Mutating a helical minibinder against a DUF4258 domain-containing protein

The starting design was a 92-residue helical minibinder, modelled lying across the strands and a neighbouring helix of its target, a DUF4258 domain-containing protein. Every structure and outcome described here was predicted by computer, and none was measured.

Target sequence: MSGVIAAVTVRAAQRAKDLGAEKDLEALRQELEQAPRLGVRLGPPRHDGTEVRKTRIEPRDGVPGLAVAYAHTPSPPPPTVAIVAVTPD

Starting design: SEKLRKLRDEMHELFVELTASDDEKVKERIEKEAGELVEKLKKEAPELVKKYEKDLELAKDKPLFEKEVTLYLVFISVYKKLKRKAEEEASQ

Computed backbone of the complex, before any changes:
Amino acid sequence: MSGVIAAVTVRAAQRAKDLGAEKDLEALRQELEQAPRLGVRLGPPRHDGTEVRKTRIEPRDGVPGLAVAYAHTPSPPPPTVAIVAVTPD
Amino acid sequence: SEKLRKLRDEMHELFVELTASDDEKVKERIEKEAGELVEKLKKEAPELVKKYEKDLELAKDKPLFEKEVTLYLVFISVYKKLKRKAEEEASQ
């Protein structure tokens, strides 16, 4: 349904794995395909329209809450999301 | 807490500047100044920064854009934790 391509950088994926949050990050990646503006914008958009946004994964079952930053590039099509940073929150 | 807020705001300004420029000299300055801000953060909030030492170390090997986003996220998170501690102390 969504035309957004969402991906996770190698380093962000490894950090999520180290934190025990691999499944949680995959769920967030899928959510961002449907709602790429879910997070709050961090600063102004880049010259090419790319916006960096921050969202949160809530803590659960021994997994800490996570702050997640991603880059949403709405143009040119297809729109993309790249999850670039995951840290404990 | 005023010092940590200023450090967060300084990192924010470097991030804004990075989004506005492709100049290699500007990028080099941003990277240098961001490193200086990280050292100041470690001095101002060493206990809180310990929680993010892994993230700071991993940031060293990231491409500049990923590095700066990661560092800014750490500064936001450290300041947020400081505010929580201050609010808890004030409520006693």

The binder's fourth helix ran through the middle of the interface. There F65, V69 and L73 covered a largely nonpolar patch that included target V52, A67, V84 and A85. The first helix lay against target P44, R46 and V52, and the third reached target R15, T87 and P88. Charged residues ringed the patch: binder D55 paired with target R15, binder E66 with target R11, and binder K80 with target D89.

Each design was compared with the current lead, the best design up to that point. All mutations were in the binder, and residues below are the binder's unless labelled as the target's.

The first design carried T19→E + L82→G. T19, in the first helix, rested against target R46, while L82, in the fourth, had no lasting target contact. The pair was predicted to bind more tightly than the start and became the current lead. E19 still lay against target R46, G82 made no steady contact, and binder K54 lost a salt bridge to target D18. An acid beside an arginine plausibly helped, though the two mutations were not tested separately.

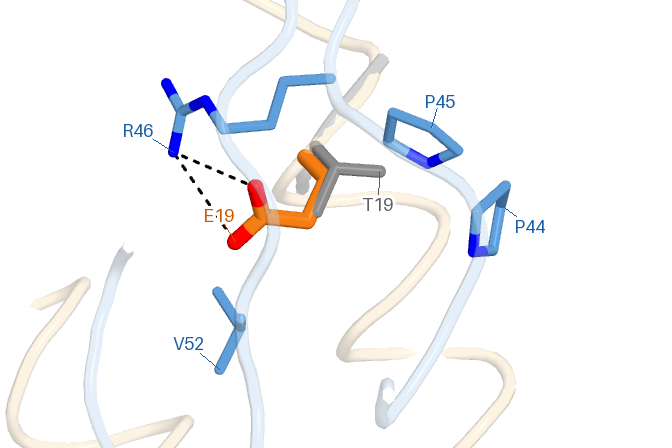
T19→E beside target P44, P45, R46 and V52, with the old side chain in gray, the new one in orange and target residues in blue. Dashes in these pictures mark polar contacts in a single prediction; some don't hold up in repeat predictions, and the text doesn't count them.

Next came Y52→S + Y72→G. Y52, in the third helix, leaned on target P88 and hydrogen-bonded to its backbone, and Y72, in the fourth, touched target L42. The design was far inferior by the score. It could not be placed on the target with confidence, so its contacts were unknown. Removing two aromatic rings may have cost both interface packing and support for the binder's fold.

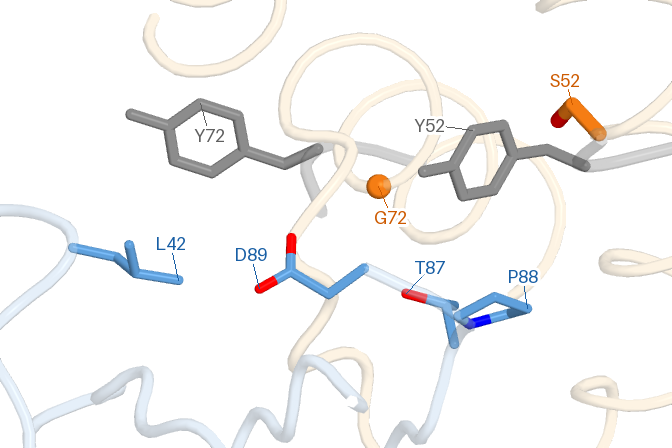
Y52→S + Y72→G laid onto the earlier design's pose, with target L42, T87, P88 and D89.

I76→D changed a fourth-helix isoleucine that only grazed target L42 and K54. Predicted to bind much more tightly, this design became the current lead. D76 formed a salt bridge with target K54 and S77 gained a hydrogen bond to target D89, although V16, F65 and V69 lost some packing. A small polar side chain probably suited the space beside a lysine better than a hydrophobic one with little to rest on.

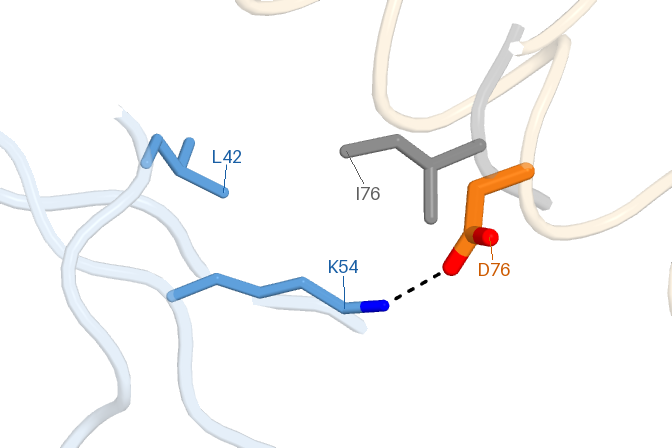
I76→D with target L42 and K54.

K62→E + P63→E altered the loop before the fourth helix, where K62 lay along target R11 and P63 brushed it. Together they were expected to hurt considerably. E62 made a salt bridge with target R11 and E63 had no steady contact, while the bridges from E66 to target R11 and from K80 to target D89 disappeared. The new acid may have competed with E66 for the arginine, or losing proline may have loosened the loop.

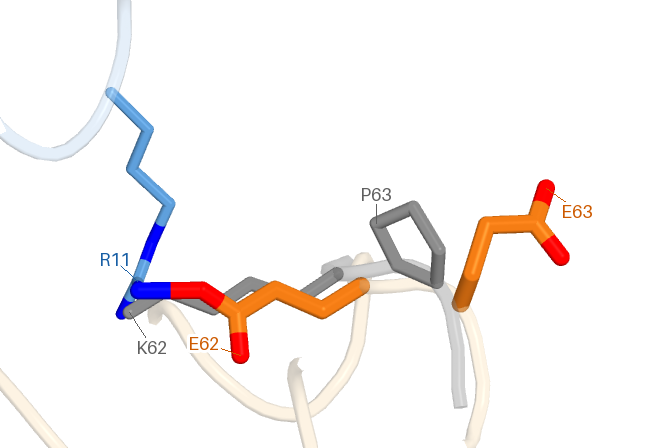
K62→E + P63→E next to target R11.

E66→V replaced the fourth-helix glutamate that paired with target R11. The design was predicted to bind much more weakly. Valine scarcely reached target V84, and K80 lost its bridge to target D89. The likely reason was that a short nonpolar side chain gave up the charge pair and offered almost no packing in return.

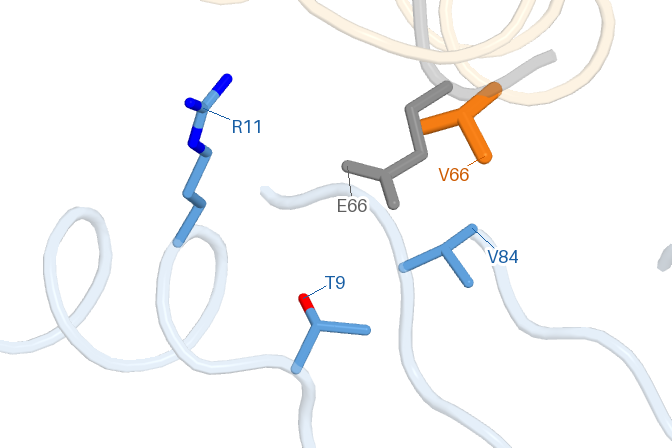
E66→V among target T9, R11 and V84.

E19→S changed a glutamate that, in the current lead, both lay against target R46 and formed a salt bridge with it. The result was inferior by the score. Serine hardly touched the arginine, and F65 left target V84, although V16 regained target P44. Glutamate's reach and charge seemed to matter here, in keeping with the first design.

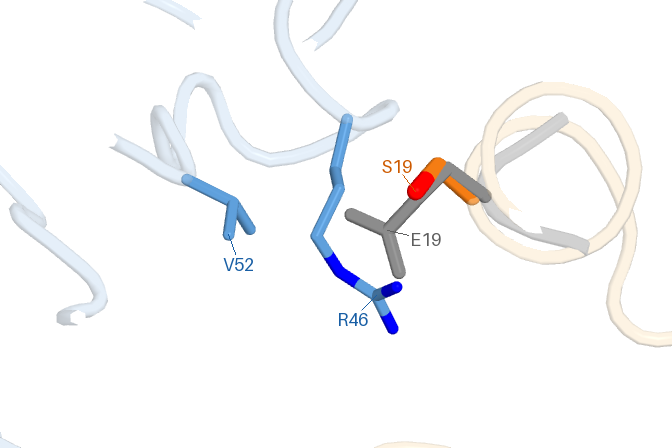
E19→S with target R46 and V52.

In T70→H, the original fourth-helix threonine made only glancing contact with target A85 and T87. The mutation was expected to hurt. Histidine settled against target A85, D55 gained a hydrogen bond to target T87, and V16 and L58 gained packing, but F65 lost target V84. The larger ring may have shifted the helix, trading a central contact for less useful ones.

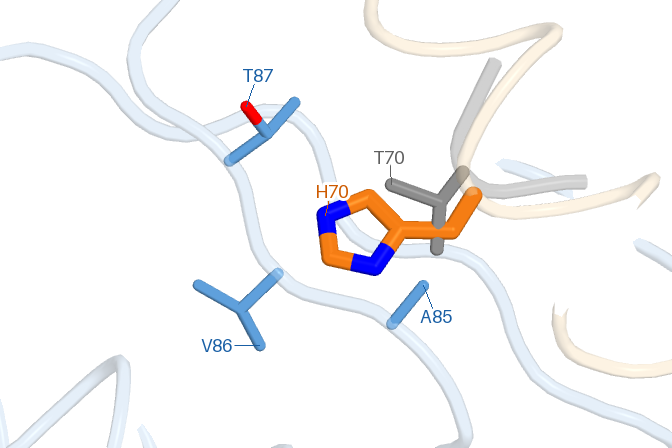
T70→H beside target A85, V86 and T87.

F65→Y added a hydroxyl to the ring that sat on target V52 and V84. This design was predicted to bind more weakly. Tyrosine kept target V52 and both touched and hydrogen-bonded to target R46, but it no longer covered target V84. The polar tip probably drew the ring away from the nonpolar patch.

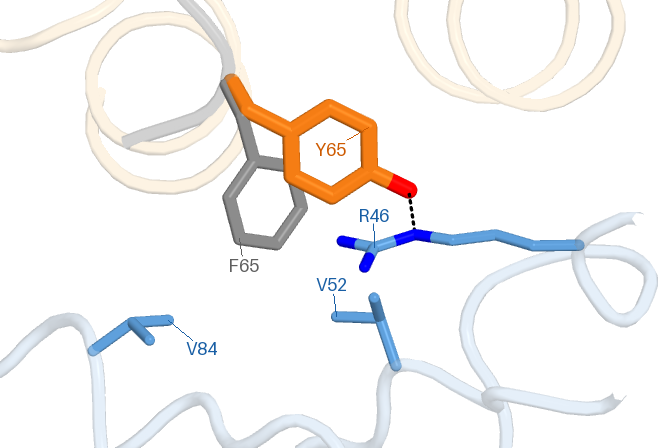
F65→Y with target R46, V52 and V84.

L58→Q replaced a third-helix leucine that just reached target R15. By the score, it was far inferior. Glutamine touched that arginine just as lightly, while K80 lost its bridge to target D89 and V16 gained target P44. The local contacts did not explain so large a drop; leucine may have been supporting the binder's own fold.

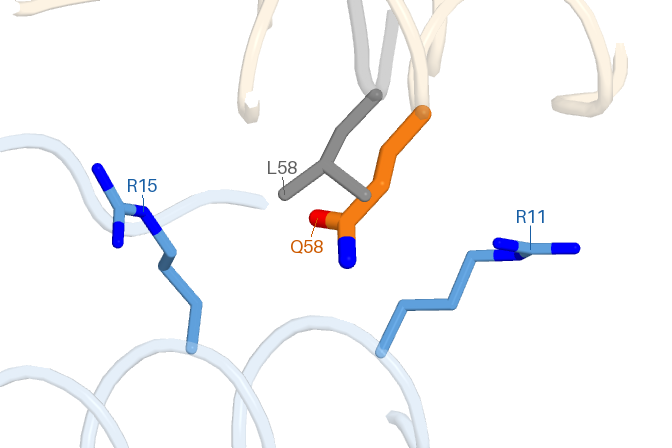
L58→Q near target R11 and R15.

F65→M + V69→Y changed neighbouring turns of the fourth helix. F65 covered target V52 and V84, while V69 skimmed those residues and target L42, A69 and A85. The combination was predicted to bind far more weakly. Y69 took over both target valines and hydrogen-bonded to target R46, which M65 merely brushed, and K80 parted from target D89. Moving the aromatic ring along the helix may have disturbed how it sat, though neither mutation could be blamed alone.

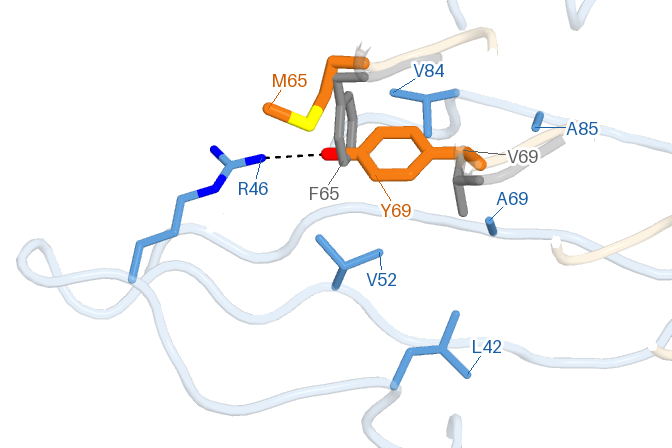
F65→M + V69→Y among target L42, R46, V52, A69, V84 and A85.

Another fourth-helix pair was L73→E + K81→R. L73 nestled among target K54, A67, A69, A85 and T87, and K81 lightly touched target D89. These mutations were expected to hurt badly. E73 formed a salt bridge with target K54 but gave up the alanines and threonine, R81 remained marginal, and several other contacts shifted. Putting a charge on the nonpolar patch was the likelier cause, although it was not tested alone.

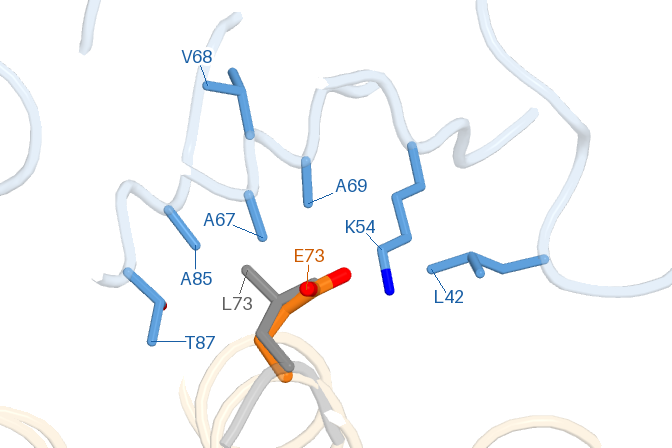
L73→E with target residues including K54, A67, A69, A85 and T87.

Y52→F removed the hydroxyl from the tyrosine that rested on target P88 and hydrogen-bonded to its backbone. Predicted binding was about the same, and the current lead stayed. Phenylalanine kept the proline contact without the hydrogen bond, suggesting that the hydroxyl contributed little.

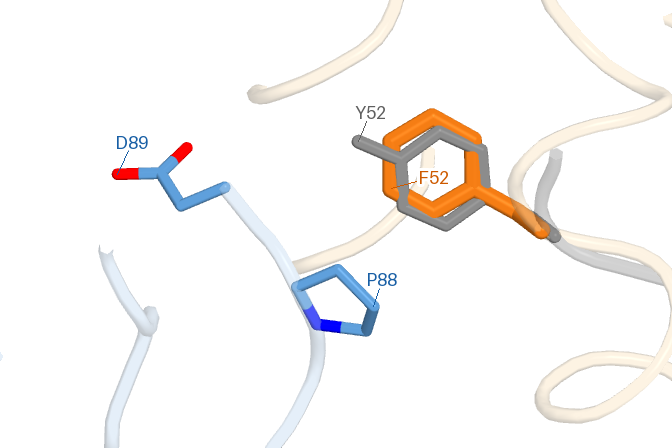
Y52→F beside target P88 and D89.

E19→A + V74→R changed the glutamate paired with target R46 and a fourth-helix valine that grazed target T87. The design proved far inferior by the score, and no reliable bound arrangement emerged. Losing the charge pair and forcing a long arginine into a valine's space could each have contributed, but there were no contacts to check this against.

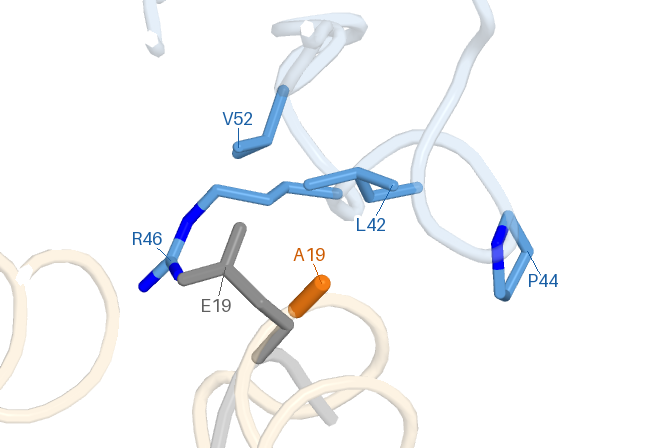
E19→A with target L42, P44, R46 and V52.

E68→V replaced a fourth-helix glutamate with no consistent target contact. It was expected to help, and the design became the current lead. The new valine had no steady contact either, though L73 now also reached target V68. The benefit was probably indirect, perhaps through better packing within the binder, and the contacts left its cause uncertain.

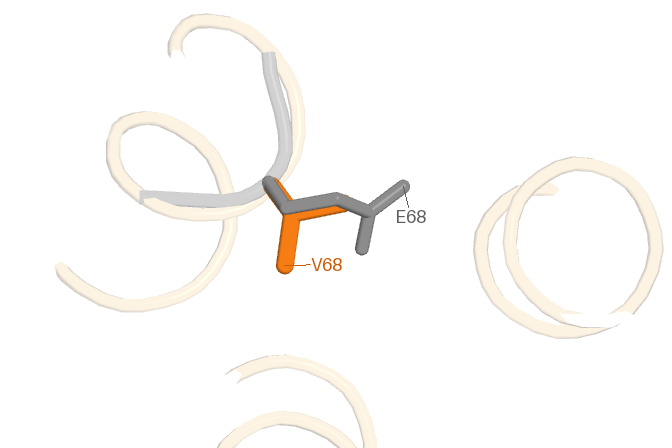
E68→V in the binder, with no target residue close enough to be drawn.

V74→H changed the valine lying at the edge of target T87. The design was predicted to bind much more weakly than the current lead. Histidine pressed against that threonine and hydrogen-bonded to it, but D55 lost its contact there, binder K54 left target R15, and Y52 lost its hydrogen bond to target P88. Extra bulk probably displaced the third helix, which would also fit the earlier design containing R74.

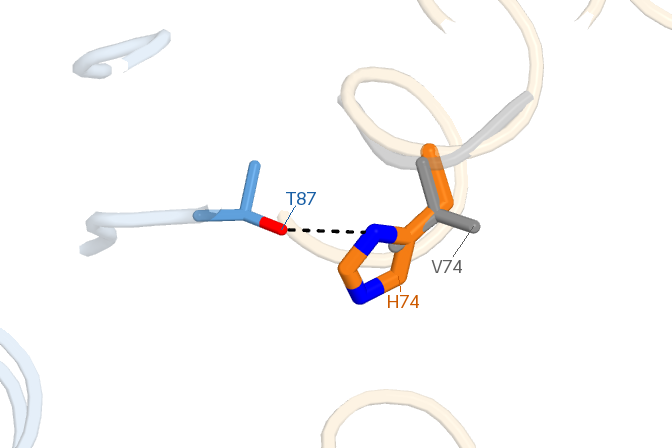
V74→H next to target T87.

D76→N neutralised the aspartate paired with target K54. It was about level by the score, so D76 was retained. Asparagine barely reached the lysine, and K80 no longer sat close to that like charge. Thus the large predicted gain from I76→D may have owed more to replacing isoleucine with a small polar residue than to the salt bridge itself. Reduced repulsion at K80 might also have offset the lost bridge.

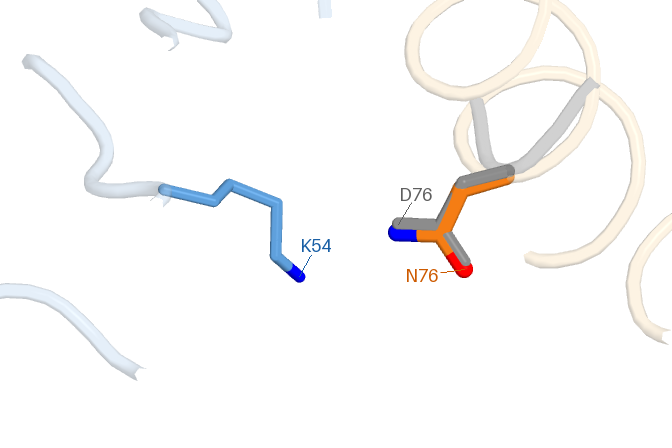
D76→N beside target K54.

The best design overall carried T19→E + E68→V + I76→D + L82→G. It was predicted to bind far more tightly than the start, and its interface was modelled with confidence.

Final design: SEKLRKLRDEMHELFVELEASDDEKVKERIEKEAGELVEKLKKEAPELVKKYEKDLELAKDKPLFEKVVTLYLVFDSVYKKGKRKAEEEASQ

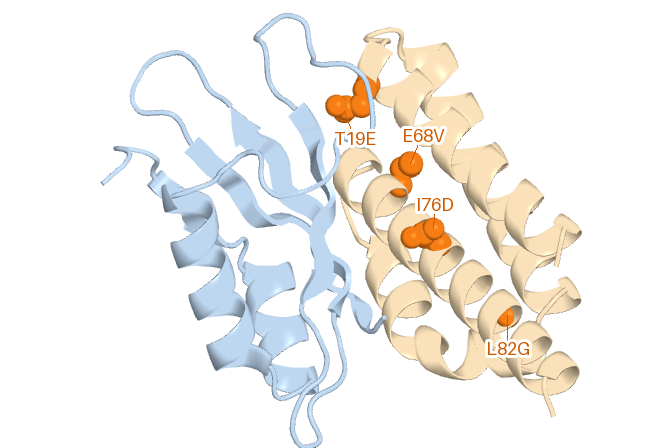
The whole final complex, with the target in pale blue, the binder in pale orange and side chains that differ from the start as orange spheres.

Against this target, the predictions favored a nonpolar centre: phenylalanine at binder position 65 over target V52 and V84, and leucine at 73 over target A67, A69 and A85. Around it they favored acids facing arginines, with E19 at target R46 and E66 at target R11, and a small polar residue, aspartate or asparagine, at 76 beside target K54. Either tyrosine or phenylalanine served at 52 against target P88. D55 and K80 were never varied, but the bridge from K80 to target D89 vanished in several of the poorest designs. Leucine at 58 and valine at 68 were preferred despite little or no direct contact.

The predictions disfavored polar groups in the centre, larger side chains at 70 and 74, the acidic pair at 62 and 63, and removing the rings at 52 and 72 together. Above all, they argued against gaining a hydrogen bond or salt bridge at the cost of the packing and charge pairs already in place.